Mutating a minibinder against an immunity protein 63 domain

The target is the Immunity protein 63 domain-containing protein from Micrococcales.

Target sequence: MAESARLAEVARRVDECVAMLHAQSGLRPWHVTDTECLDAGFPYYREEHGRLFYRVQEKGRTLREDVVDDVEELVHLVMVDLVSEVAGAYELAHRRKGEDTRRQWFHLTEAWLTAMDPRWGALERERQALILRAYPFSS

Starting binder sequence: MISEEEKRLREKKIQILKSFLENNGFSSFSEFSSLEDLESKLEKLVKKYPNEHYERAYRAIKFLLE

Predicted structure:
Amino acid sequence: MAESARLAEVARRVDECVAMLHAQSGLRPWHVTDTECLDAGFPYYREEHGRLFYRVQEKGRTLREDVVDDVEELVHLVMVDLVSEVAGAYELAHRRKGEDTRRQWFHLTEAWLTAMDPRWGALERERQALILRAYPFSS
Amino acid sequence: MISEEEKRLREKKIQILKSFLENNGFSSFSEFSSLEDLESKLEKLVKKYPNEHYERAYRAIKFLLE
């Protein structure tokens, strides 16, 4: 299957961001998001009819589908997920006793997204604020 | 009997789980006697440390056991 120029650019931009993430965290995502559907709840992306899609599929069911018309926005969606993954792995390895584990996880997610793009960091802060309104830190 | 594509996707999921274990301070698959043993340990991890990414690892192992 031929890969479009936009999908190739997404892959290049994602690889650059993953290298930045590795330089800051010492970790790599377990699986860098690509165009292959694993049908097990992992995200993947596609280009169809001139539009970009970010999808999650499980046992033949589409659980999430975002239509994205911009390479930058698709890279953003991919990196939110990958940075969150790596921040969680980092927190597990550096756990602070007696502290809500989301404190370090959320802080690093925002910080590492900000290093890639300040707009991504700002959006992550807003996302976290909504979660914390419903589920405040326990300690 | 499983198809060649199904075998390839199964192997890819195994490699993803291996990378997950390395990132999270576990040894390789050799530390686990079976995929069922790994599933049990992941279930405990997800319950103790709720995280959507660990839930994906748990789903991946469940699909491999089907």

Every structure and binding outcome here is predicted by computation rather than measured.

The first variant makes R59K and A60G in the starting binder, our initial baseline. In helix 3, R59 forms a salt bridge with target E58, and A60 rests against target F42. Predicted binding after these mutations is weaker, so the baseline stands. The variant cannot be placed reliably on the target. Lysine's shorter reach, the missing alanine methyl or glycine's tendency to loosen helices could each be responsible.

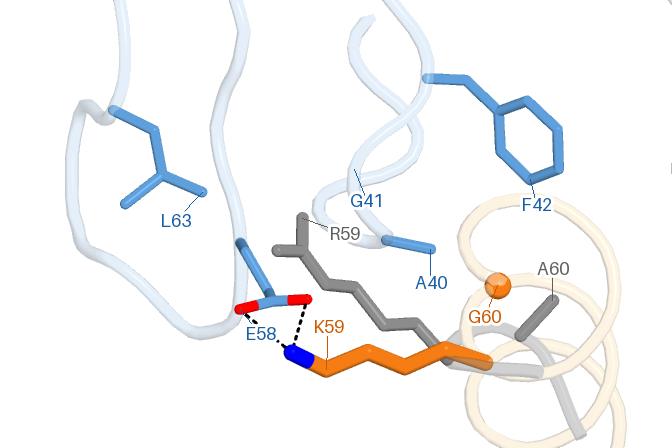
R59K and A60G near target F42 and E58, with old side chains gray, new ones orange and target residues blue. Throughout, dashed lines are the polar contacts of just the one model drawn; a bond that most other predictions lack is treated as absent in the text.

Next come N24V and F63Y. N24, in helix 1, touches target L92, while F63, in helix 3, lies against target A40, E58 and K59. If you make both mutations, predicted binding stays about level, and neither is kept. Both residues retain their partners, and Y63 adds a hydrogen bond to target E58. That bond may simply replace one with water, for little net gain.

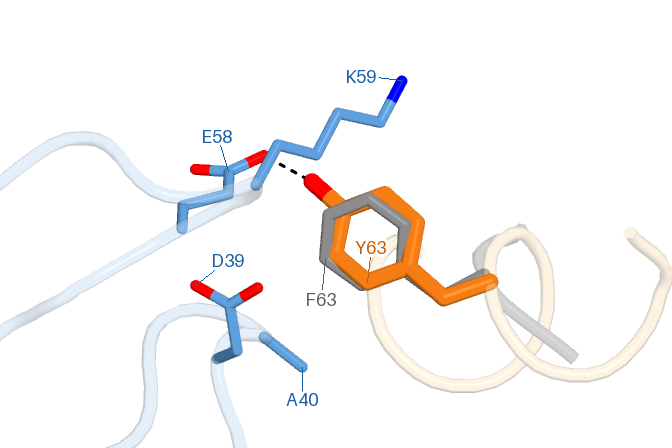
F63Y beside target A40, E58 and K59.

Now take L9R, H53Q and R56Q. L9, in helix 1, touches target E36. In helix 3, H53 sits among target W30, D81, S84 and E85, hydrogen-bonding to S84 and the E85 backbone. Binder R56 lies along target G41, F42 and P43, with a hydrogen bond to the G41 backbone and a salt bridge to D81. For predicted binding, this set is strongly detrimental, and it is dropped. No dependable bound arrangement emerges. Disrupting the polar network around target D81 is a plausible cause, though no mutation is tested alone.

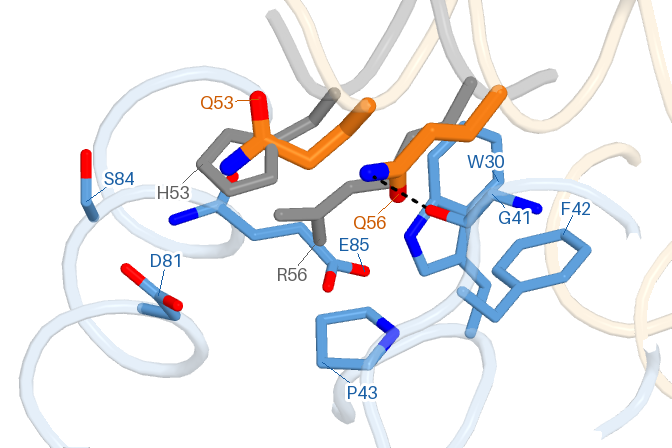
H53Q and R56Q among target W30, F42, D81, S84 and E85.

Another variant combines L9W, N23A and E66D. L9 contacts target E36, and N23, further along helix 1, touches target W30 and hydrogen-bonds to the R28 backbone. The binder's terminal E66 pairs with target K59. Modelled binding afterward is much weaker, and the baseline is unchanged. The complex is too uncertain to read, but crowding at position 9 or lost coverage of target W30 could contribute.

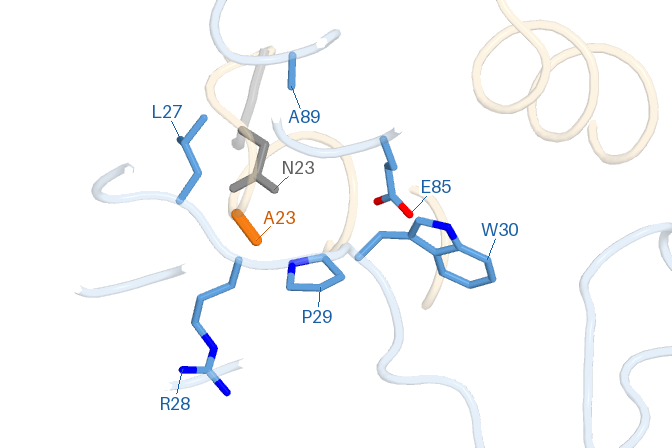
N23A near target R28, P29 and W30.

F63I changes only the ring that lies against target A40, E58 and K59. If you make this mutation, predicted binding goes up, and the variant becomes the baseline. I63 keeps all three partners. Elsewhere, binder K12 stops packing against target E36, and binder R56 loses its hydrogen bond to target G41. A compact, branched side chain may fit better here, but the contacts do not explain the gain.

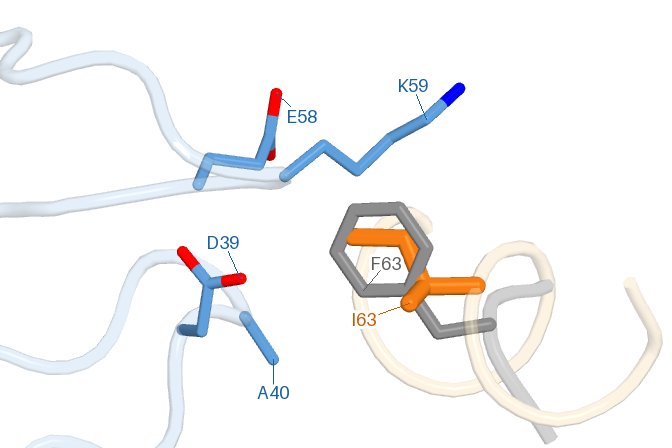
F63I beside target A40, E58 and K59.

L9K, K13I and N23I all fall in helix 1. L9 touches target E36, K13 contacts target L38 and bonds to its backbone, and N23 bonds to the backbone of target R28. For predicted binding, the trio is beneficial, and all three carry forward. K9 now hydrogen-bonds to the backbone of target C37 and touches L38. I13 nestles against target L38, A40 and F42, I23 covers target W30, and binder Y54 reaches target L92. Burying more nonpolar surface probably outweighs the two lost hydrogen bonds, although the credit cannot be divided.

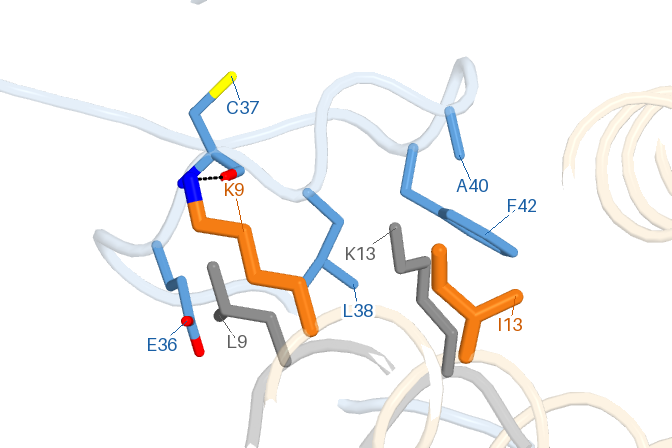
K13I and L9K along target E36, C37, L38, A40 and F42.

K12R alters a helix 1 lysine that forms salt bridges with target D34 and E36 and touches L38. Predicted binding after K12R is about the same, so lysine stays. Arginine preserves those contacts and adds packing against target E36, while binder E52 comes near the similarly charged target D81. Either positive side chain seems able to serve the acidic pair.

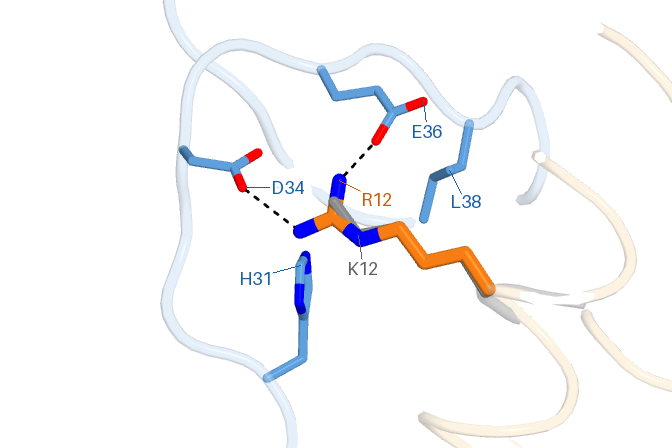
K12R near target D34, E36 and L38.

Consider S19M, N24V and H53S. S19, in helix 1, touches target W30, N24 grazes target A89 and L92, and H53 hydrogen-bonds to target S84 and E85. If you make these mutations, computed binding goes down, and they are discarded. M19 still meets target W30, and V24 packs more fully. S53 touches target W30 and E85 but loses both hydrogen bonds, and binder I16 and A57 lose contact with W30. Serine's short reach is a likely cause, though it is not isolated.

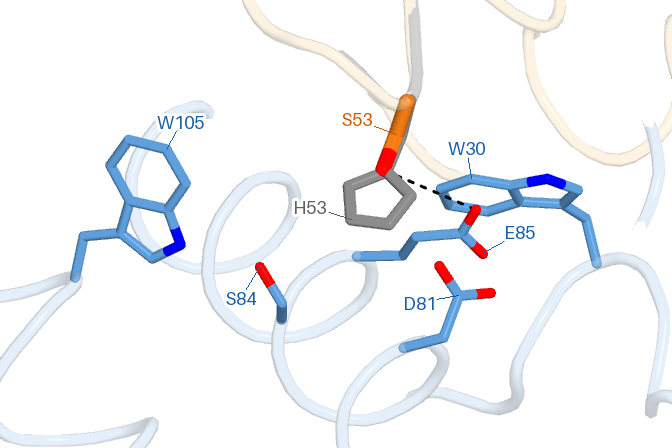
H53S among target W30, D81, S84 and E85.

N24I on its own replaces the asparagine that skims target A89 and L92. For predicted binding, it is roughly neutral and is not adopted. I24 sits more firmly against both residues, but binder Y54 loses target L92. One contact may merely be traded for another.

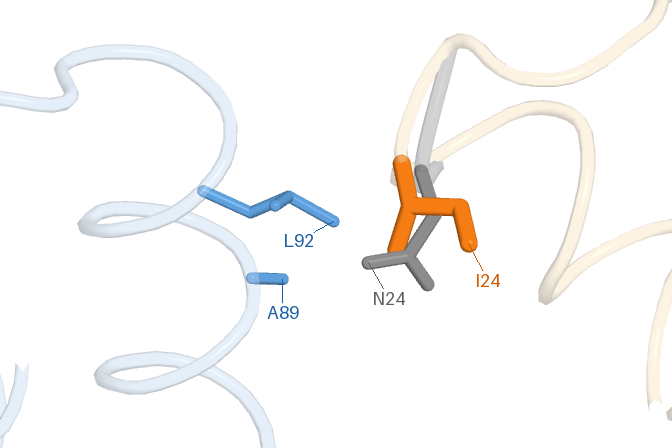
N24I beside target A89 and L92.

L17W enlarges a helix 1 residue that only brushes target W30. Modelled binding after this mutation is far weaker, so leucine remains. W17 finds no consistent target partner. Binder H53 and Y54 gain contact with target W30, but binder A57 loses it, and binder I13 loses target A40. The bulky ring probably disturbs how the binder's own helices pack, reshaping the face they present.

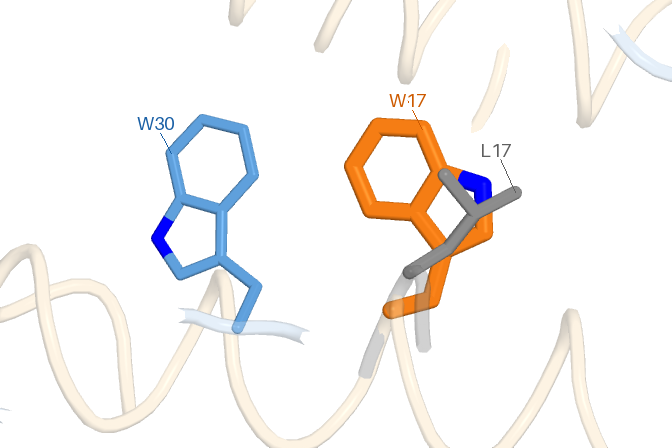
L17W near target W30.

A57N changes a helix 3 alanine resting on target W30. If you make it, predicted binding rises, giving a new baseline. N57 makes only glancing contact with target W30 and F42, while binder H53 gains packing against W30 and binder I16 loses it. A small rearrangement around the tryptophan may help, but the contacts offer no clear explanation.

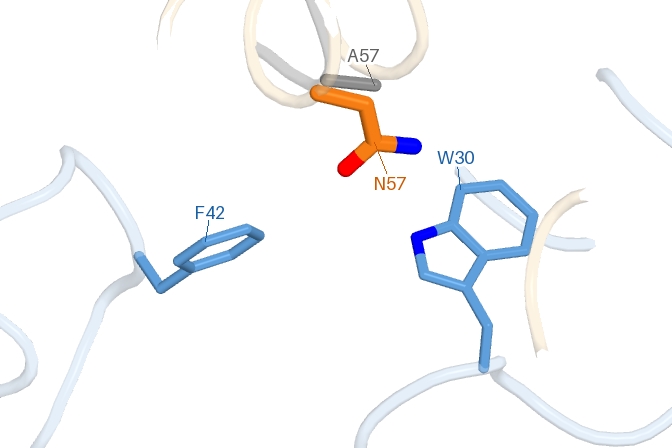
A57N near target W30 and F42.

K12R returns on this baseline, where K12 still pairs with target D34 and E36 and touches L38. For computed binding, it is again about neutral, and it is left out. Both salt bridges persist, with extra packing against target E36. The repeat suggests that charge matters more here than shape.

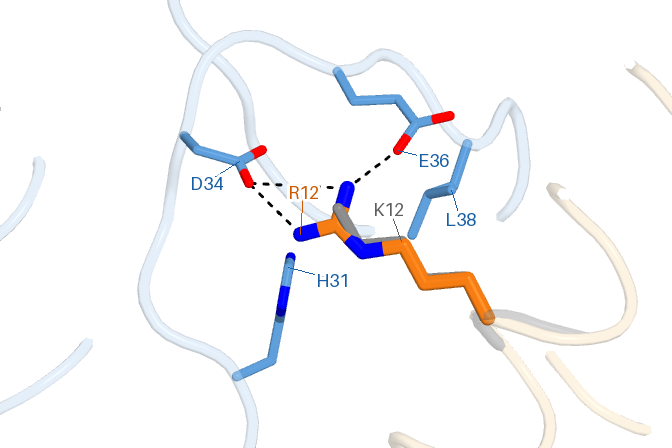
K12R with target H31, D34, E36 and L38.

The next variant pairs I13D with F20M, both in helix 1. I13 contacts target L38, A40 and F42, and F20 leans on target W30. Predicted binding afterward is much weaker, and both are rejected. There is no trustworthy complex to inspect. Aspartate is the likelier culprit, since burying a charge against nonpolar residues is costly, but F20M may contribute.

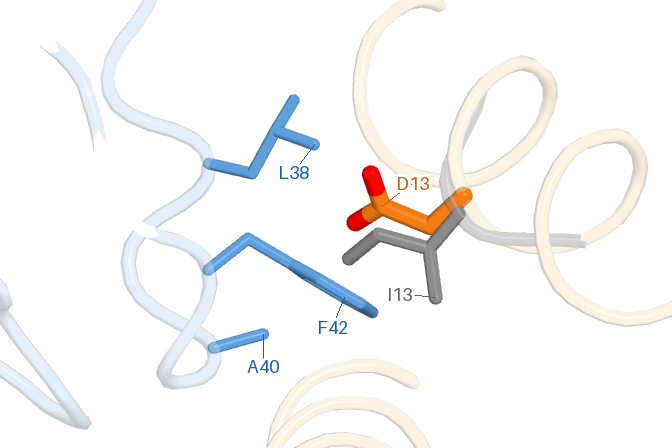
I13D, overlaid on the baseline's pose, beside target L38, A40 and F42.

K9Y and F20H follow. K9 bonds to the backbone of target C37 and touches L38, while F20 contacts target W30. If you make this pair, expected binding stays roughly put, as does the baseline. Y9 keeps the packing without the hydrogen bond, and H20 still meets target W30. Binder E5 no longer sits near target E36, and target R95 swaps contact with binder Y49 for a hydrogen bond to the backbone of binder K48. Both mutations may be tolerated, or their effects may cancel.

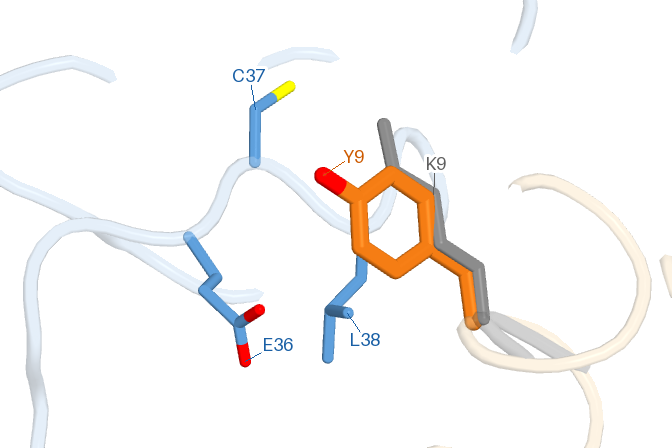
K9Y near target E36, C37 and L38.

Now consider E5D, S19R and R56F. E5, in helix 1, sits near the like charge of target E36, and S19 touches target W30. R56 spans target G41, F42 and P43 and pairs with D81. For predicted binding, the combination is highly detrimental, and it is set aside. Neither D5 nor F56 holds a stable target contact, and binder H53 loses its bond to target E85, although R19 gains one to the backbone of target W30. Losing R56 probably dominates, since phenylalanine cannot replace its salt bridge, but the other mutations cannot be excluded.

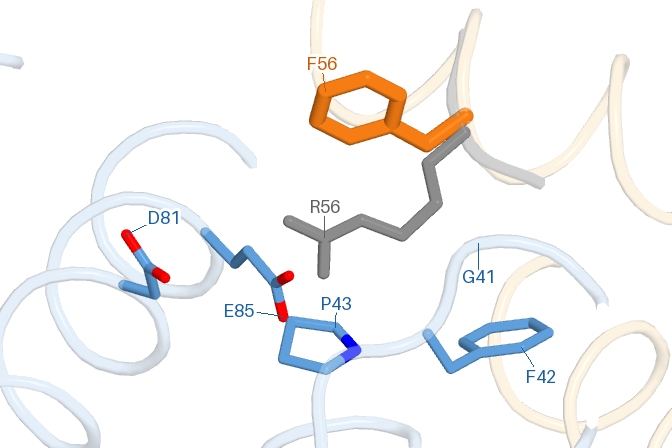
R56F near target G41, F42, P43 and D81.

S19N and E52P change the serine against target W30 and a glutamate at the start of helix 3, close to the negative target D81. Predicted binding after these mutations is stronger, and both are kept. N19 retains its packing and hydrogen-bonds to the backbone of target W30, while P52 rests on target W105. Proline is often comfortable at the start of a helix, and here it removes a likely charge repulsion. Either mutation, or both, could supply the gain.

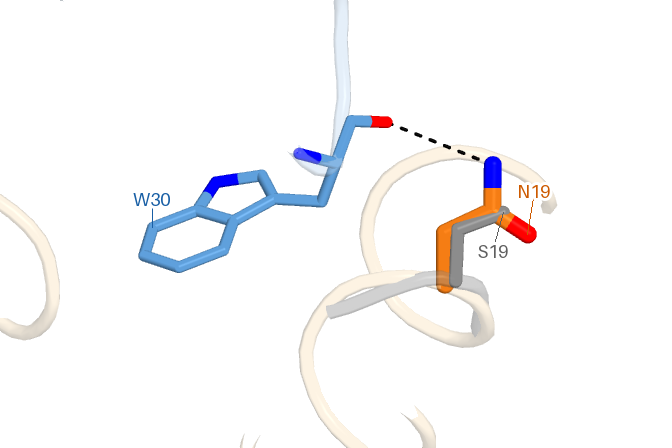
S19N beside target W30.

This variant is the best overall, with far better predicted binding than the start and a confidently modelled interface. It carries L9K, K13I, S19N, N23I, E52P, A57N and F63I.

Final binder sequence: MISEEEKRKREKIIQILKNFLEINGFSSFSEFSSLEDLESKLEKLVKKYPNPHYERNYRAIKILLE

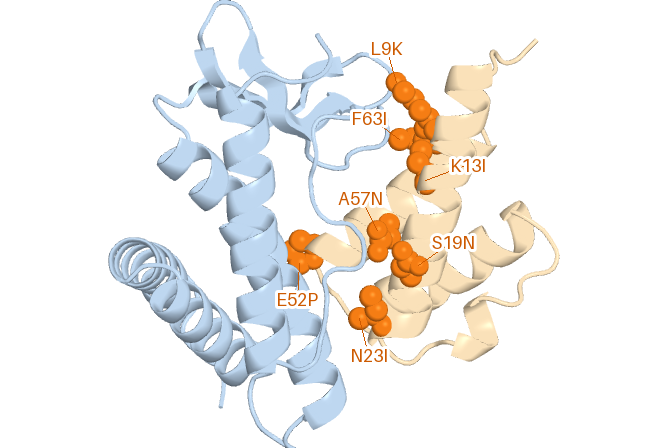
The final complex, with the target pale blue, the binder pale orange and side chains that differ from the start as orange spheres.

The predictions favor a binder that meets this target's nonpolar patches with nonpolar side chains and its acids with positive charges. In helix 1, that means isoleucine at 13 against target L38, A40 and F42. Around target W30, it means a ring at 20, isoleucine at 23 and a hydrogen-bonding asparagine at 19. Binder R8 pairs with target E36, binder K9 reaches the target C37 backbone, and either lysine or arginine at 12 serves target D34 and E36.

In helix 3, the predictions favor keeping H53 for target S84 and E85, R56 for target D81, R59 for target E58 and A60 for target F42. They also favor asparagine at 57 and isoleucine at 63, the only gains traced to single mutations, along with proline at 52. Extra hydrophobic packing at 24 brings no evident benefit, and tryptophan at 17 is best avoided. On the less direct evidence of combined mutations, so are aspartate at 13, a negative charge near target D81, and replacements that strip H53 or R56 of their polar contacts.